# Editing a helical minibinder against a Streptomycetaceae methyltransferase domain

The surface this binder covers is mostly loops and short strands, with ring-shaped and greasy side chains set among exposed backbone groups. It belongs to a methyltransferase type 11 domain-containing protein from Streptomycetaceae.

Target sequence: MLEIGCGTGRALAHLAQRGVKATGVDLSPVMVARTTERWGATGAQFHCAEVLDYLGSTAEAYDAVYSIFGAAWFTDPSKLFPLVRKRLNPGGVFVFSQPPAIPGAYGPQGMYKGGFAGKAMFTYRYSYRPPVWERLLTRAGFATAEARILDAPTPGHIGTLLARAQA

Starting binder, 77 residues: SRMAEALRKLRKEFLKEFKKFVEKDRDDPEKRFYYKGRLVDYIYMLDDLMYETTDEEVKEVALNVMNEFKALVLSLA

Here is the predicted structure of the unmutated complex.
Amino acid sequence: MLEIGCGTGRALAHLAQRGVKATGVDLSPVMVARTTERWGATGAQFHCAEVLDYLGSTAEAYDAVYSIFGAAWFTDPSKLFPLVRKRLNPGGVFVFSQPPAIPGAYGPQGMYKGGFAGKAMFTYRYSYRPPVWERLLTRAGFATAEARILDAPTPGHIGTLLARAQA
Amino acid sequence: SRMAEALRKLRKEFLKEFKKFVEKDRDDPEKRFYYKGRLVDYIYMLDDLMYETTDEEVKEVALNVMNEFKALVLSLA
Repeated sequence: MLEIGCGTGRALAHLAQRGVKATGVDLSPVMVARTTERWGATGAQFHCAEVLDYLGSTAEAYDAVYSIFGAAWFTDPSKLFPLVRKRLNPGGVFVFSQPPAIPGAYGPQGMYKGGFAGKAMFTYRYSYRPPVWERLLTRAGFATAEARILDAPTPGHIGTLLARAQA
Repeated sequence: SRMAEALRKLRKEFLKEFKKFVEKDRDDPEKRFYYKGRLVDYIYMLDDLMYETTDEEVKEVALNVMNEFKALVLSLA
């Protein structure tokens, strides 16, 4: 099992404590060092790497890959999805959840940390309608793909995009 | 409340900046991308705030500003 953008590593550590072979990848060396120190005794493995580099270079194959408000939100799906597909065993699953697209703002969107000068210290977020996510997944070689927006329980909230694809 | 007033101030200051952009530079693709991204960032921030706060005035102001900014995103589509 692989989590791409694993953050604090708590979910992976929980799975490792239950005997699941759990691996996480995160870009932050500080986060990886902290999670490795805190959770390493569980057998969970944490790698500090850019997700495309990790997926392109690893020899490991997985039965599940997931991104929970993680790397699938911040990585070009045309590059990410083929590599995730390549690292899934037959019948393996890819699941991700993240915010849905804001209507009128599709494709890569800038995420800005503006100072006084207003110069972009930014990264991209990737937002599409559910059928476009499904097409990006099937074009990448997944046999099935489903994406939908789960409405928030409270009116006015933007909800959550949930996607599942099977190799 | 103090947070509700901060949101009203944020709205007012951003709309001043946005109006100048629309008047001078609306067809500049780099500035269109920039302001659309700023709006999307605010929308996500306001949604998070609505989950976190117990102050009903803050929830109401955040929802109203979020809906206004969603309309501004559409105006740039």

The binder's second helix runs across the target from Tyr112, past Arg125 and Ile102, to His157, while the third helix lies alongside. Every structure and every effect on binding here is computed, not measured. Each variant is made from, and compared with, the best design so far, called the parent sequence.

## M3L, Y44F and K70E

Does predicted binding go down after M3L, Y44F and K70E?

Result: Yes, sharply. Binder Tyr44, in helix 2, nestles among the target's Trp73, Pro99, Ile102, Arg125 and Ile158 and hydrogen-bonds to the Pro100 backbone. Phenylalanine lacks the hydroxyl and loses both that bond and Trp73. This is the likeliest cause, though Glu70 also gives up faint helix 3 contacts. Position 3 stays clear of the target.

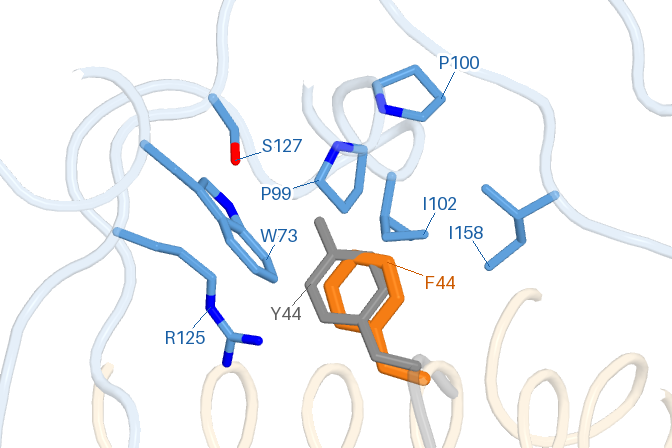
Y44F near target Trp73, Pro100 and Arg125, with the old side chain gray, the new one orange and target residues blue. Throughout, dashed lines are the polar contacts of just the one model drawn; the text goes by what most predictions agree on, which may be fewer bonds.

## R38I, D47L and L74F

Would the R38I, D47L, L74F variant be expected to bind more weakly than the parent sequence, or more strongly?

Result: Much more weakly, with no reliable placement on the target. In the parent, Asp47 in helix 2 hydrogen-bonds to target His157 and the Ile158 backbone, which a leucine side chain cannot do. Arg38 grazes target Tyr112 and Leu74 rests on Pro103, so their replacements may contribute.

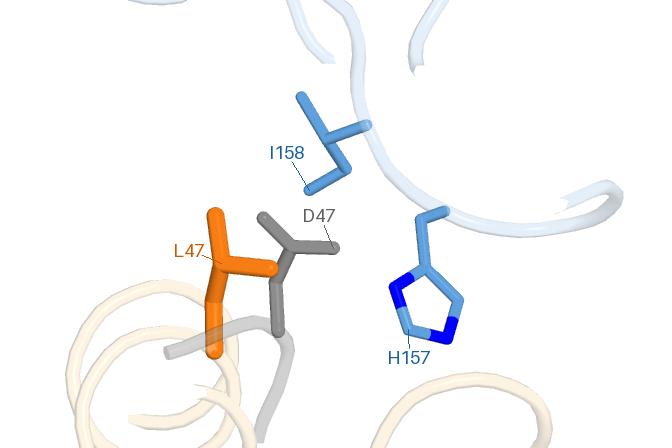
D47L beside target His157 and Ile158.

## F33K, R38K and M66K

True or false: F33K, R38K and M66K together weaken predicted binding.

Result: True, severely, and the binding position becomes uncertain. Binder Phe33, in helix 2, normally lies against target Gln109, Gly110, Tyr112 and Tyr124. A flexible, charged lysine is plausibly a poor substitute for that flat ring. Arg38 and Met66 make only glancing contacts, but their effects are not separated.

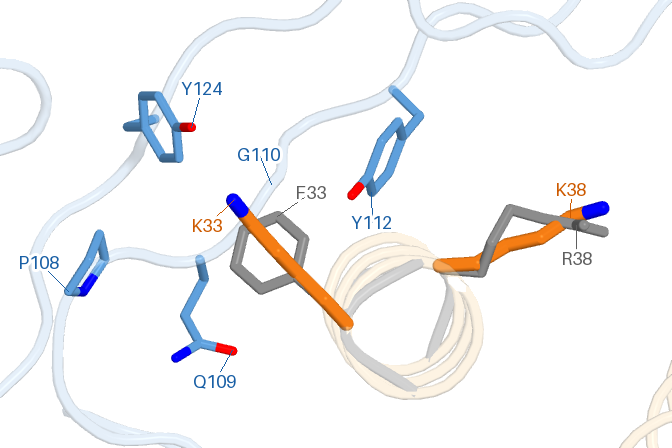
F33K and R38K laid onto the parent's pose, near target Gln109, Tyr112 and Tyr124.

## D41W, Y44E and D47Q

Are D41W, Y44E and D47Q worth making?

Result: Probably not; predicted binding falls steeply and no dependable complex emerges. Three consecutive turns of helix 2 change together. Binder Asp41 has a salt bridge with target Arg125 that tryptophan cannot keep, glutamate removes the Tyr44 ring, and glutamine lengthens the side chain facing target His157. Any of these could be responsible.

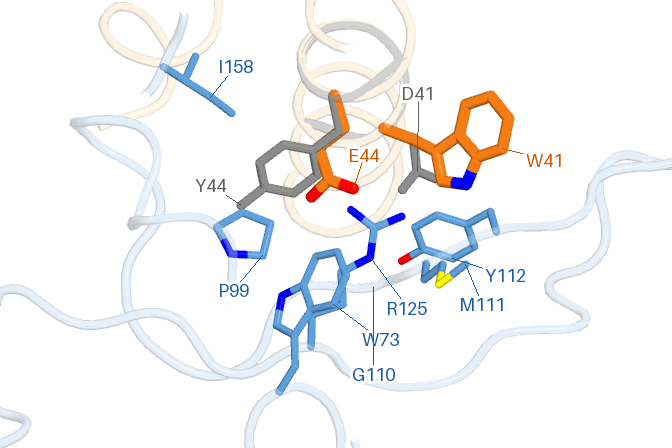
Y44E and D41W laid onto the parent's pose, near target Trp73, Tyr112 and Arg125.

## Y35F, D47N and Y51N

After Y35F, D47N and Y51N, does modelled binding drop?

Result: No, it rises, and this variant becomes the parent sequence. All three edits lie in helix 2. Asn47 keeps the hydrogen bond to the target's Ile158 backbone but leaves His157, which now hydrogen-bonds to Asn51 where Tyr51 simply leaned on it. Binder Met66 also settles against Ile158, while position 35 has no lasting contact. Neutral amides may suit this loop, though no single edit can take the credit.

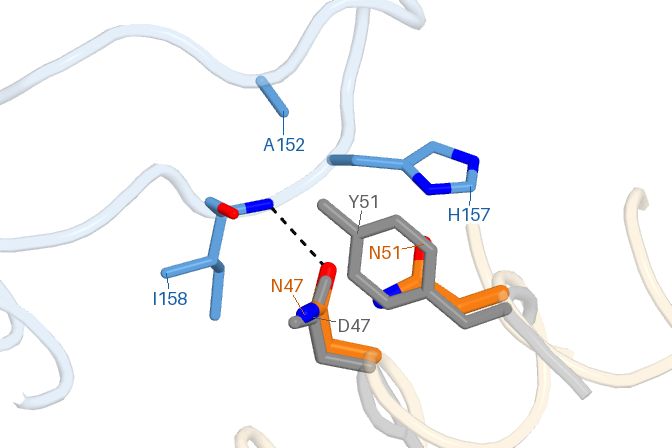
D47N and Y51N beside target His157 and Ile158.

## M50Y

Is M50Y predicted to bind more weakly or more strongly than the new parent?

Result: Far more weakly. Methionine and tyrosine at this helix 2 position both touch target His157, and a distant contact between binder Phe33 and target Tyr112 disappears. The contacts hardly explain so large a loss; perhaps the rigid ring fits less well than a flexible chain.

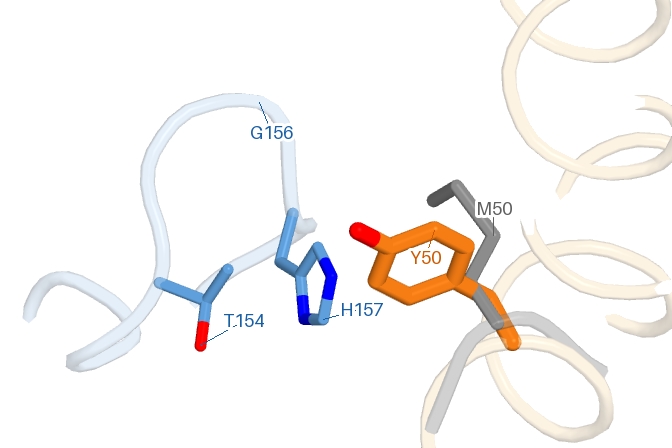
M50Y near target Thr154, Gly156 and His157.

## Y44S

True or false: Y44S makes a weaker binder in the prediction.

Result: True, by a wide margin, and the binder no longer docks convincingly. This lone edit shows that binder Tyr44 matters in itself. Serine keeps a hydroxyl, but is presumably too short to reach the target's Pro100 backbone or fill the space between Trp73, Pro99 and Ile102.

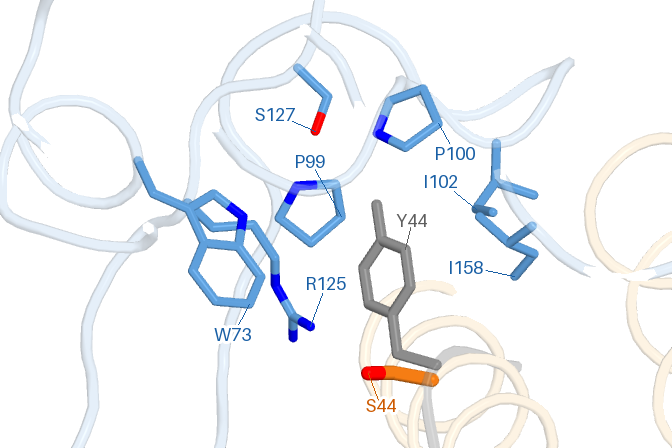
Y44S among target Trp73, Pro99, Pro100 and Ile102.

## G37S, D41N and N47L

Would G37S, D41N and N47L pay off?

Result: Probably not; a large fall in binding is predicted. In helix 2, Ser37 and Asn41 both gain hydrogen bonds to the target's Gly110 backbone. However, the salt bridge to Arg125 becomes a neutral hydrogen bond, Leu47 cannot bond to the Ile158 backbone, and binder Asn51 loses its bond to His157. The new bonds apparently fail to repay these losses.

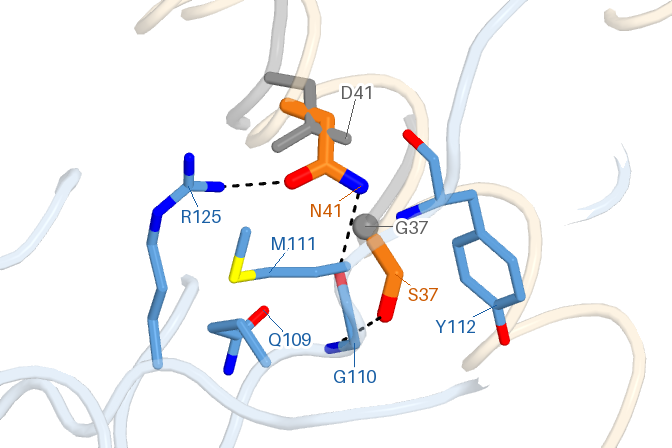
D41N and G37S near target Gly110, Tyr112 and Arg125.

## A77V

Does A77V lower predicted binding?

Result: No, it stays about level, and the parent is kept. At the binder's last position, valine rests on target Gly104, which alanine only brushes. Extra contact at this loose end seems to count for little.

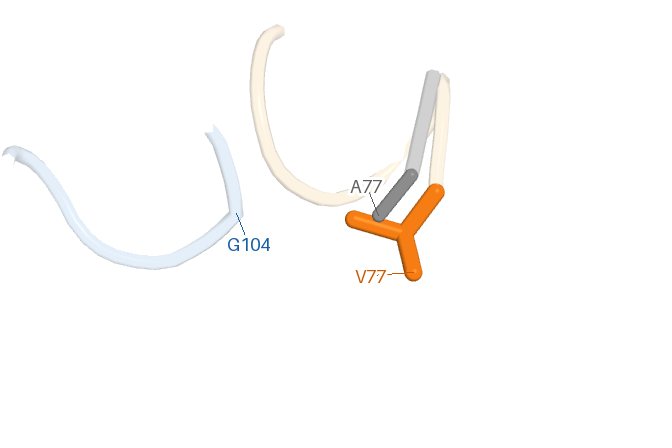
A77V beside target Gly104.

## L10K, V40L and Y44Q

Weaker or stronger: what is predicted for L10K, V40L and Y44Q?

Result: Much weaker, with no trustworthy binding position. Glutamine removes the binder's Tyr44 ring, probably reason enough. Leucine also adds bulk where Val40 meets target Ile102, and Lys10, away from the interface in helix 1, could disturb the binder's own fold.

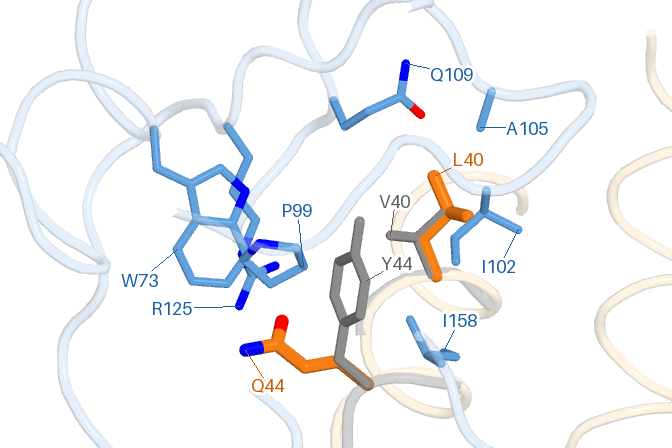
Y44Q and V40L laid onto the parent's pose, near target Trp73, Ile102 and Arg125.

## Y34F, V73A and A77L

True or false: Y34F, V73A and A77L reduce computed binding.

Result: True, and greatly. Binder Val73, in helix 3, covers target Ile102, Gly104 and Ala105, whereas alanine only skims Pro103. In helix 2, residue 34 moves from target Tyr112 to Phe122, and Phe33 leaves Tyr112 too. Leu77 reaches Gly104. Lost packing at position 73 is a plausible cause, but is not isolated.

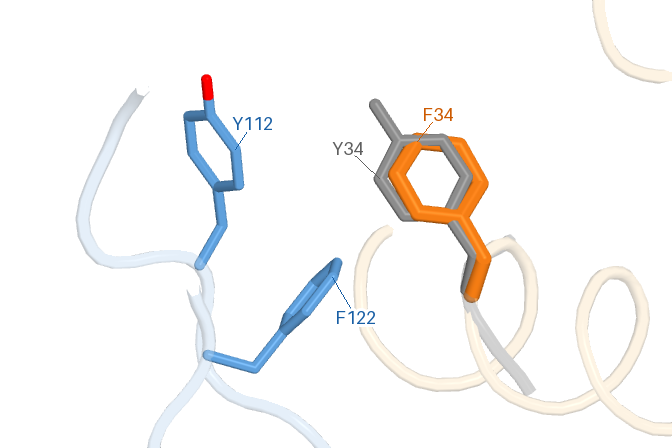
Y34F near target Tyr112 and Phe122.

## N51Y

Is N51Y worth a try?

Result: Not for binding; little change is expected, so Asn51 stays. Restoring tyrosine trades the hydrogen bond with target His157 for packing against it, and binder Phe33 picks up target Phe122. Either residue seems acceptable, suggesting that the earlier gain owes more to D47N or Y35F.

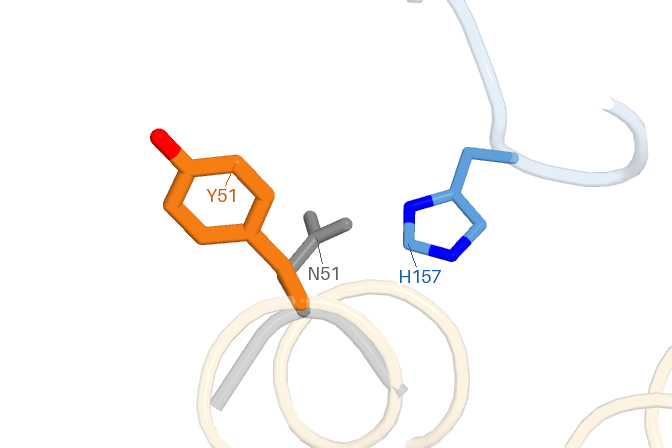
N51Y beside target His157.

## L63M

Does modelled binding decline with L63M?

Result: No, it holds roughly steady, and the parent stands. Both greasy side chains reach from helix 3 to target Gly156, which may be why they are interchangeable. Binder Asp41 adds a contact with target Met111 without evident benefit.

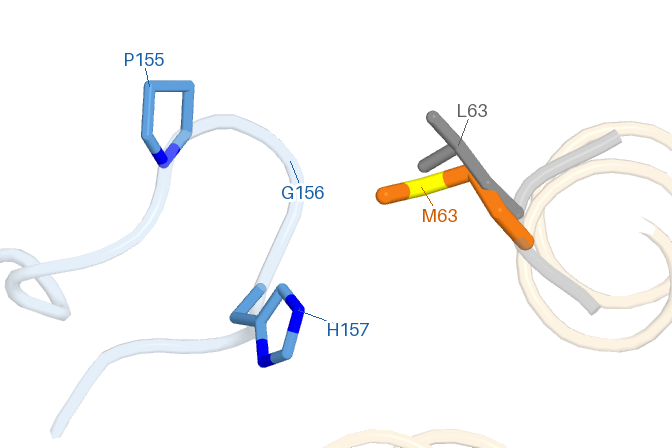
L63M near target Pro155, Gly156 and His157.

## L74D

Should we expect L74D to weaken binding or strengthen it?

Result: Weaken it, most likely. Binder Leu74, near the end of helix 3, sits against the nonpolar ring of target Pro103. Short, charged aspartate hardly reaches it, which probably explains the loss despite a new contact between binder Tyr34 and target Phe116.

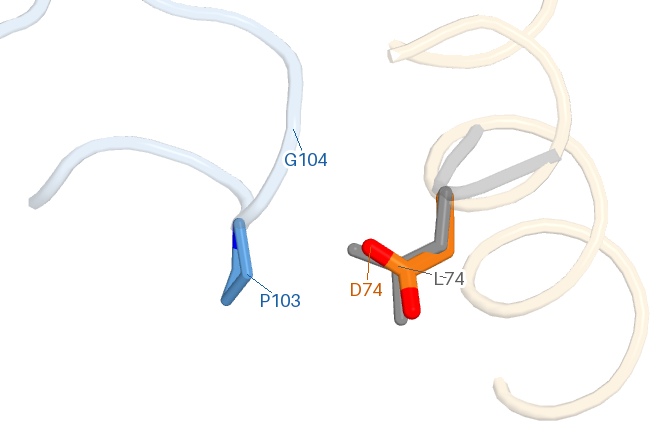
L74D beside target Pro103 and Gly104.

## D41V, N47D and A77S

True or false: D41V, N47D and A77S cost predicted affinity.

Result: True, a great deal, and the docking becomes unreliable. Valine cannot form binder Asp41's salt bridge with target Arg125, making it the main suspect. Asp47, facing target Ile158, is compatible with docking in the starting design, and position 77 only grazes target Gly104.

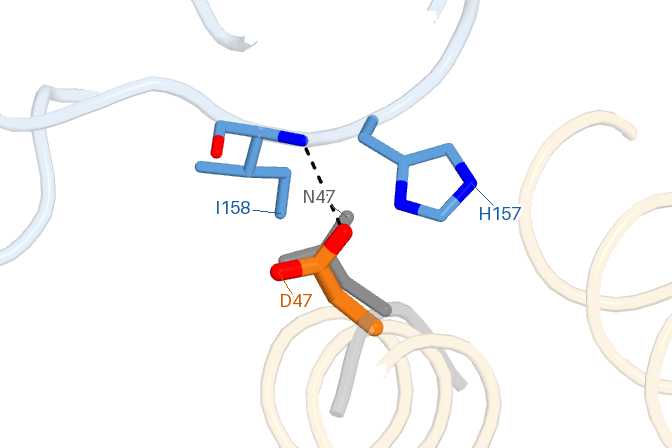
N47D beside target His157 and Ile158.

## V40A, D41K and V73T

How about V40A, D41K and V73T?

Result: Probably not worth it; binding is predicted to plunge. Lys41 puts a positive charge near target Arg125, loses the salt bridge and lies against Tyr112. Ala40 loosens its hold on target Ile102, while Thr73 keeps Ile102 but loses Gly104 and Ala105. Binder Phe33 and Tyr34 shift toward target Phe122. Both charge reversal and thinner packing could contribute.

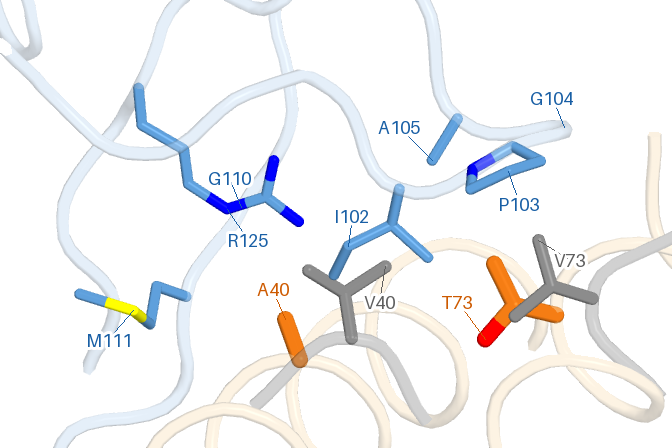
V73T and V40A near target Ile102, Gly104 and Ala105.

## V40I, Y44W and K70I

Do V40I, Y44W and K70I bring predicted binding down?

Result: Yes, a long way, leaving no credible complex. Tryptophan is aromatic, but it is wider than binder Tyr44 and lacks the hydroxyl that likely bonds to target Pro100. Ile40 may add crowding at target Ile102. The effect of replacing Lys70, which lightly touches the target, is unknown.

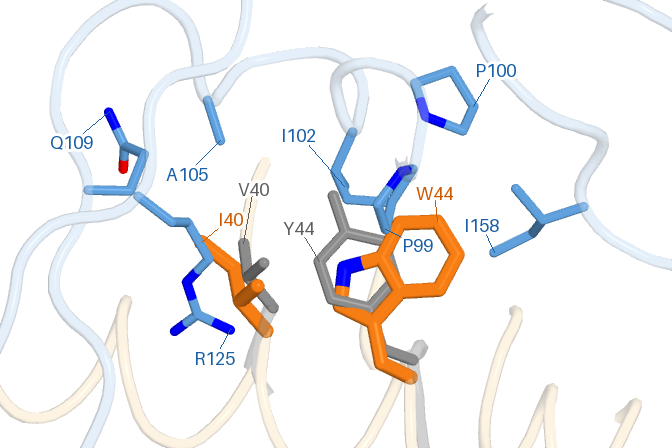
Y44W and V40I near target Pro99, Pro100 and Ile102.

## M45D

Would M45D be modelled as a weaker or a stronger binder than its parent?

Result: Stronger, and the edit is kept. Neither methionine nor aspartate at this helix 2 position makes a lasting contact with the target, and binder Phe33 even lets go of target Tyr112. The contacts do not explain the gain.

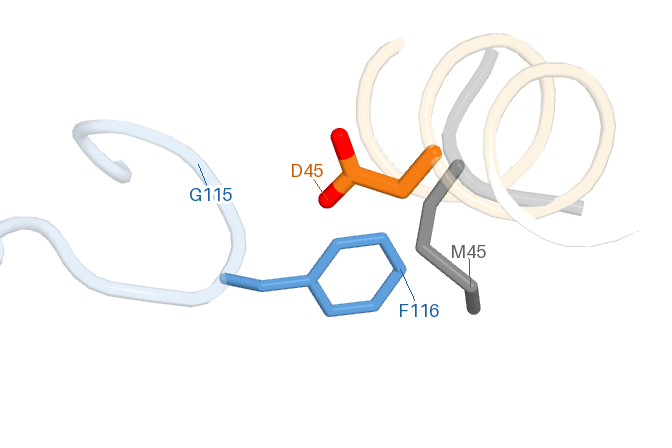
M45D near target Gly115 and Phe116.

## The best design

The best design carries Y35F, M45D, D47N and Y51N. It is predicted to bind far better than the starting binder, with a confidently modelled interface.

Final sequence: SRMAEALRKLRKEFLKEFKKFVEKDRDDPEKRFYFKGRLVDYIYDLNDLMNETTDEEVKEVALNVMNEFKALVLSLA

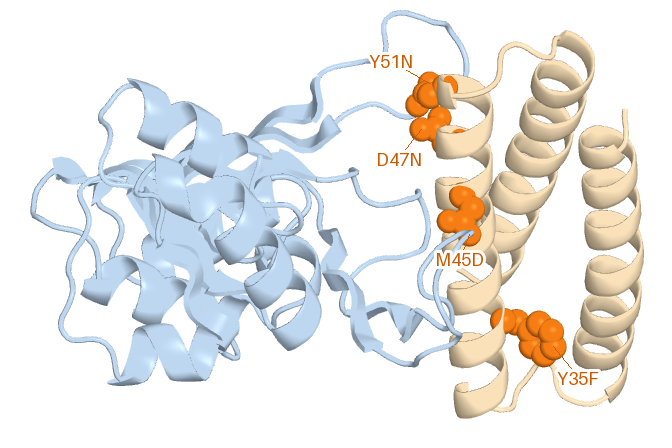
The whole final complex, with the target pale blue, the binder pale orange and side chains that differ from the start as orange spheres.

## What this target wants

The predictions favor tyrosine at binder position 44, its ring among target Trp73, Pro99, Ile102 and Arg125 and its hydroxyl toward the Pro100 backbone. They also favor Asp41 paired with target Arg125, and Asn47 bonded to the Ile158 backbone, although edits at 41 and 47 always come with others.

Around these, the preferred designs keep nonpolar side chains: Phe33 on target Gln109 and Tyr124, Val40 and Val73 on Ile102, Met50 on His157 and Leu74 on Pro103. Asp45 helps for reasons that remain unclear, and positions 51, 63 and 77 tolerate the single swaps tried.

The clearest things to avoid are shrinking Tyr44, putting tyrosine at 50 and putting aspartate at 74. Every variant that replaces Tyr44 or Asp41 is predicted to bind far more weakly, even when it makes new contacts.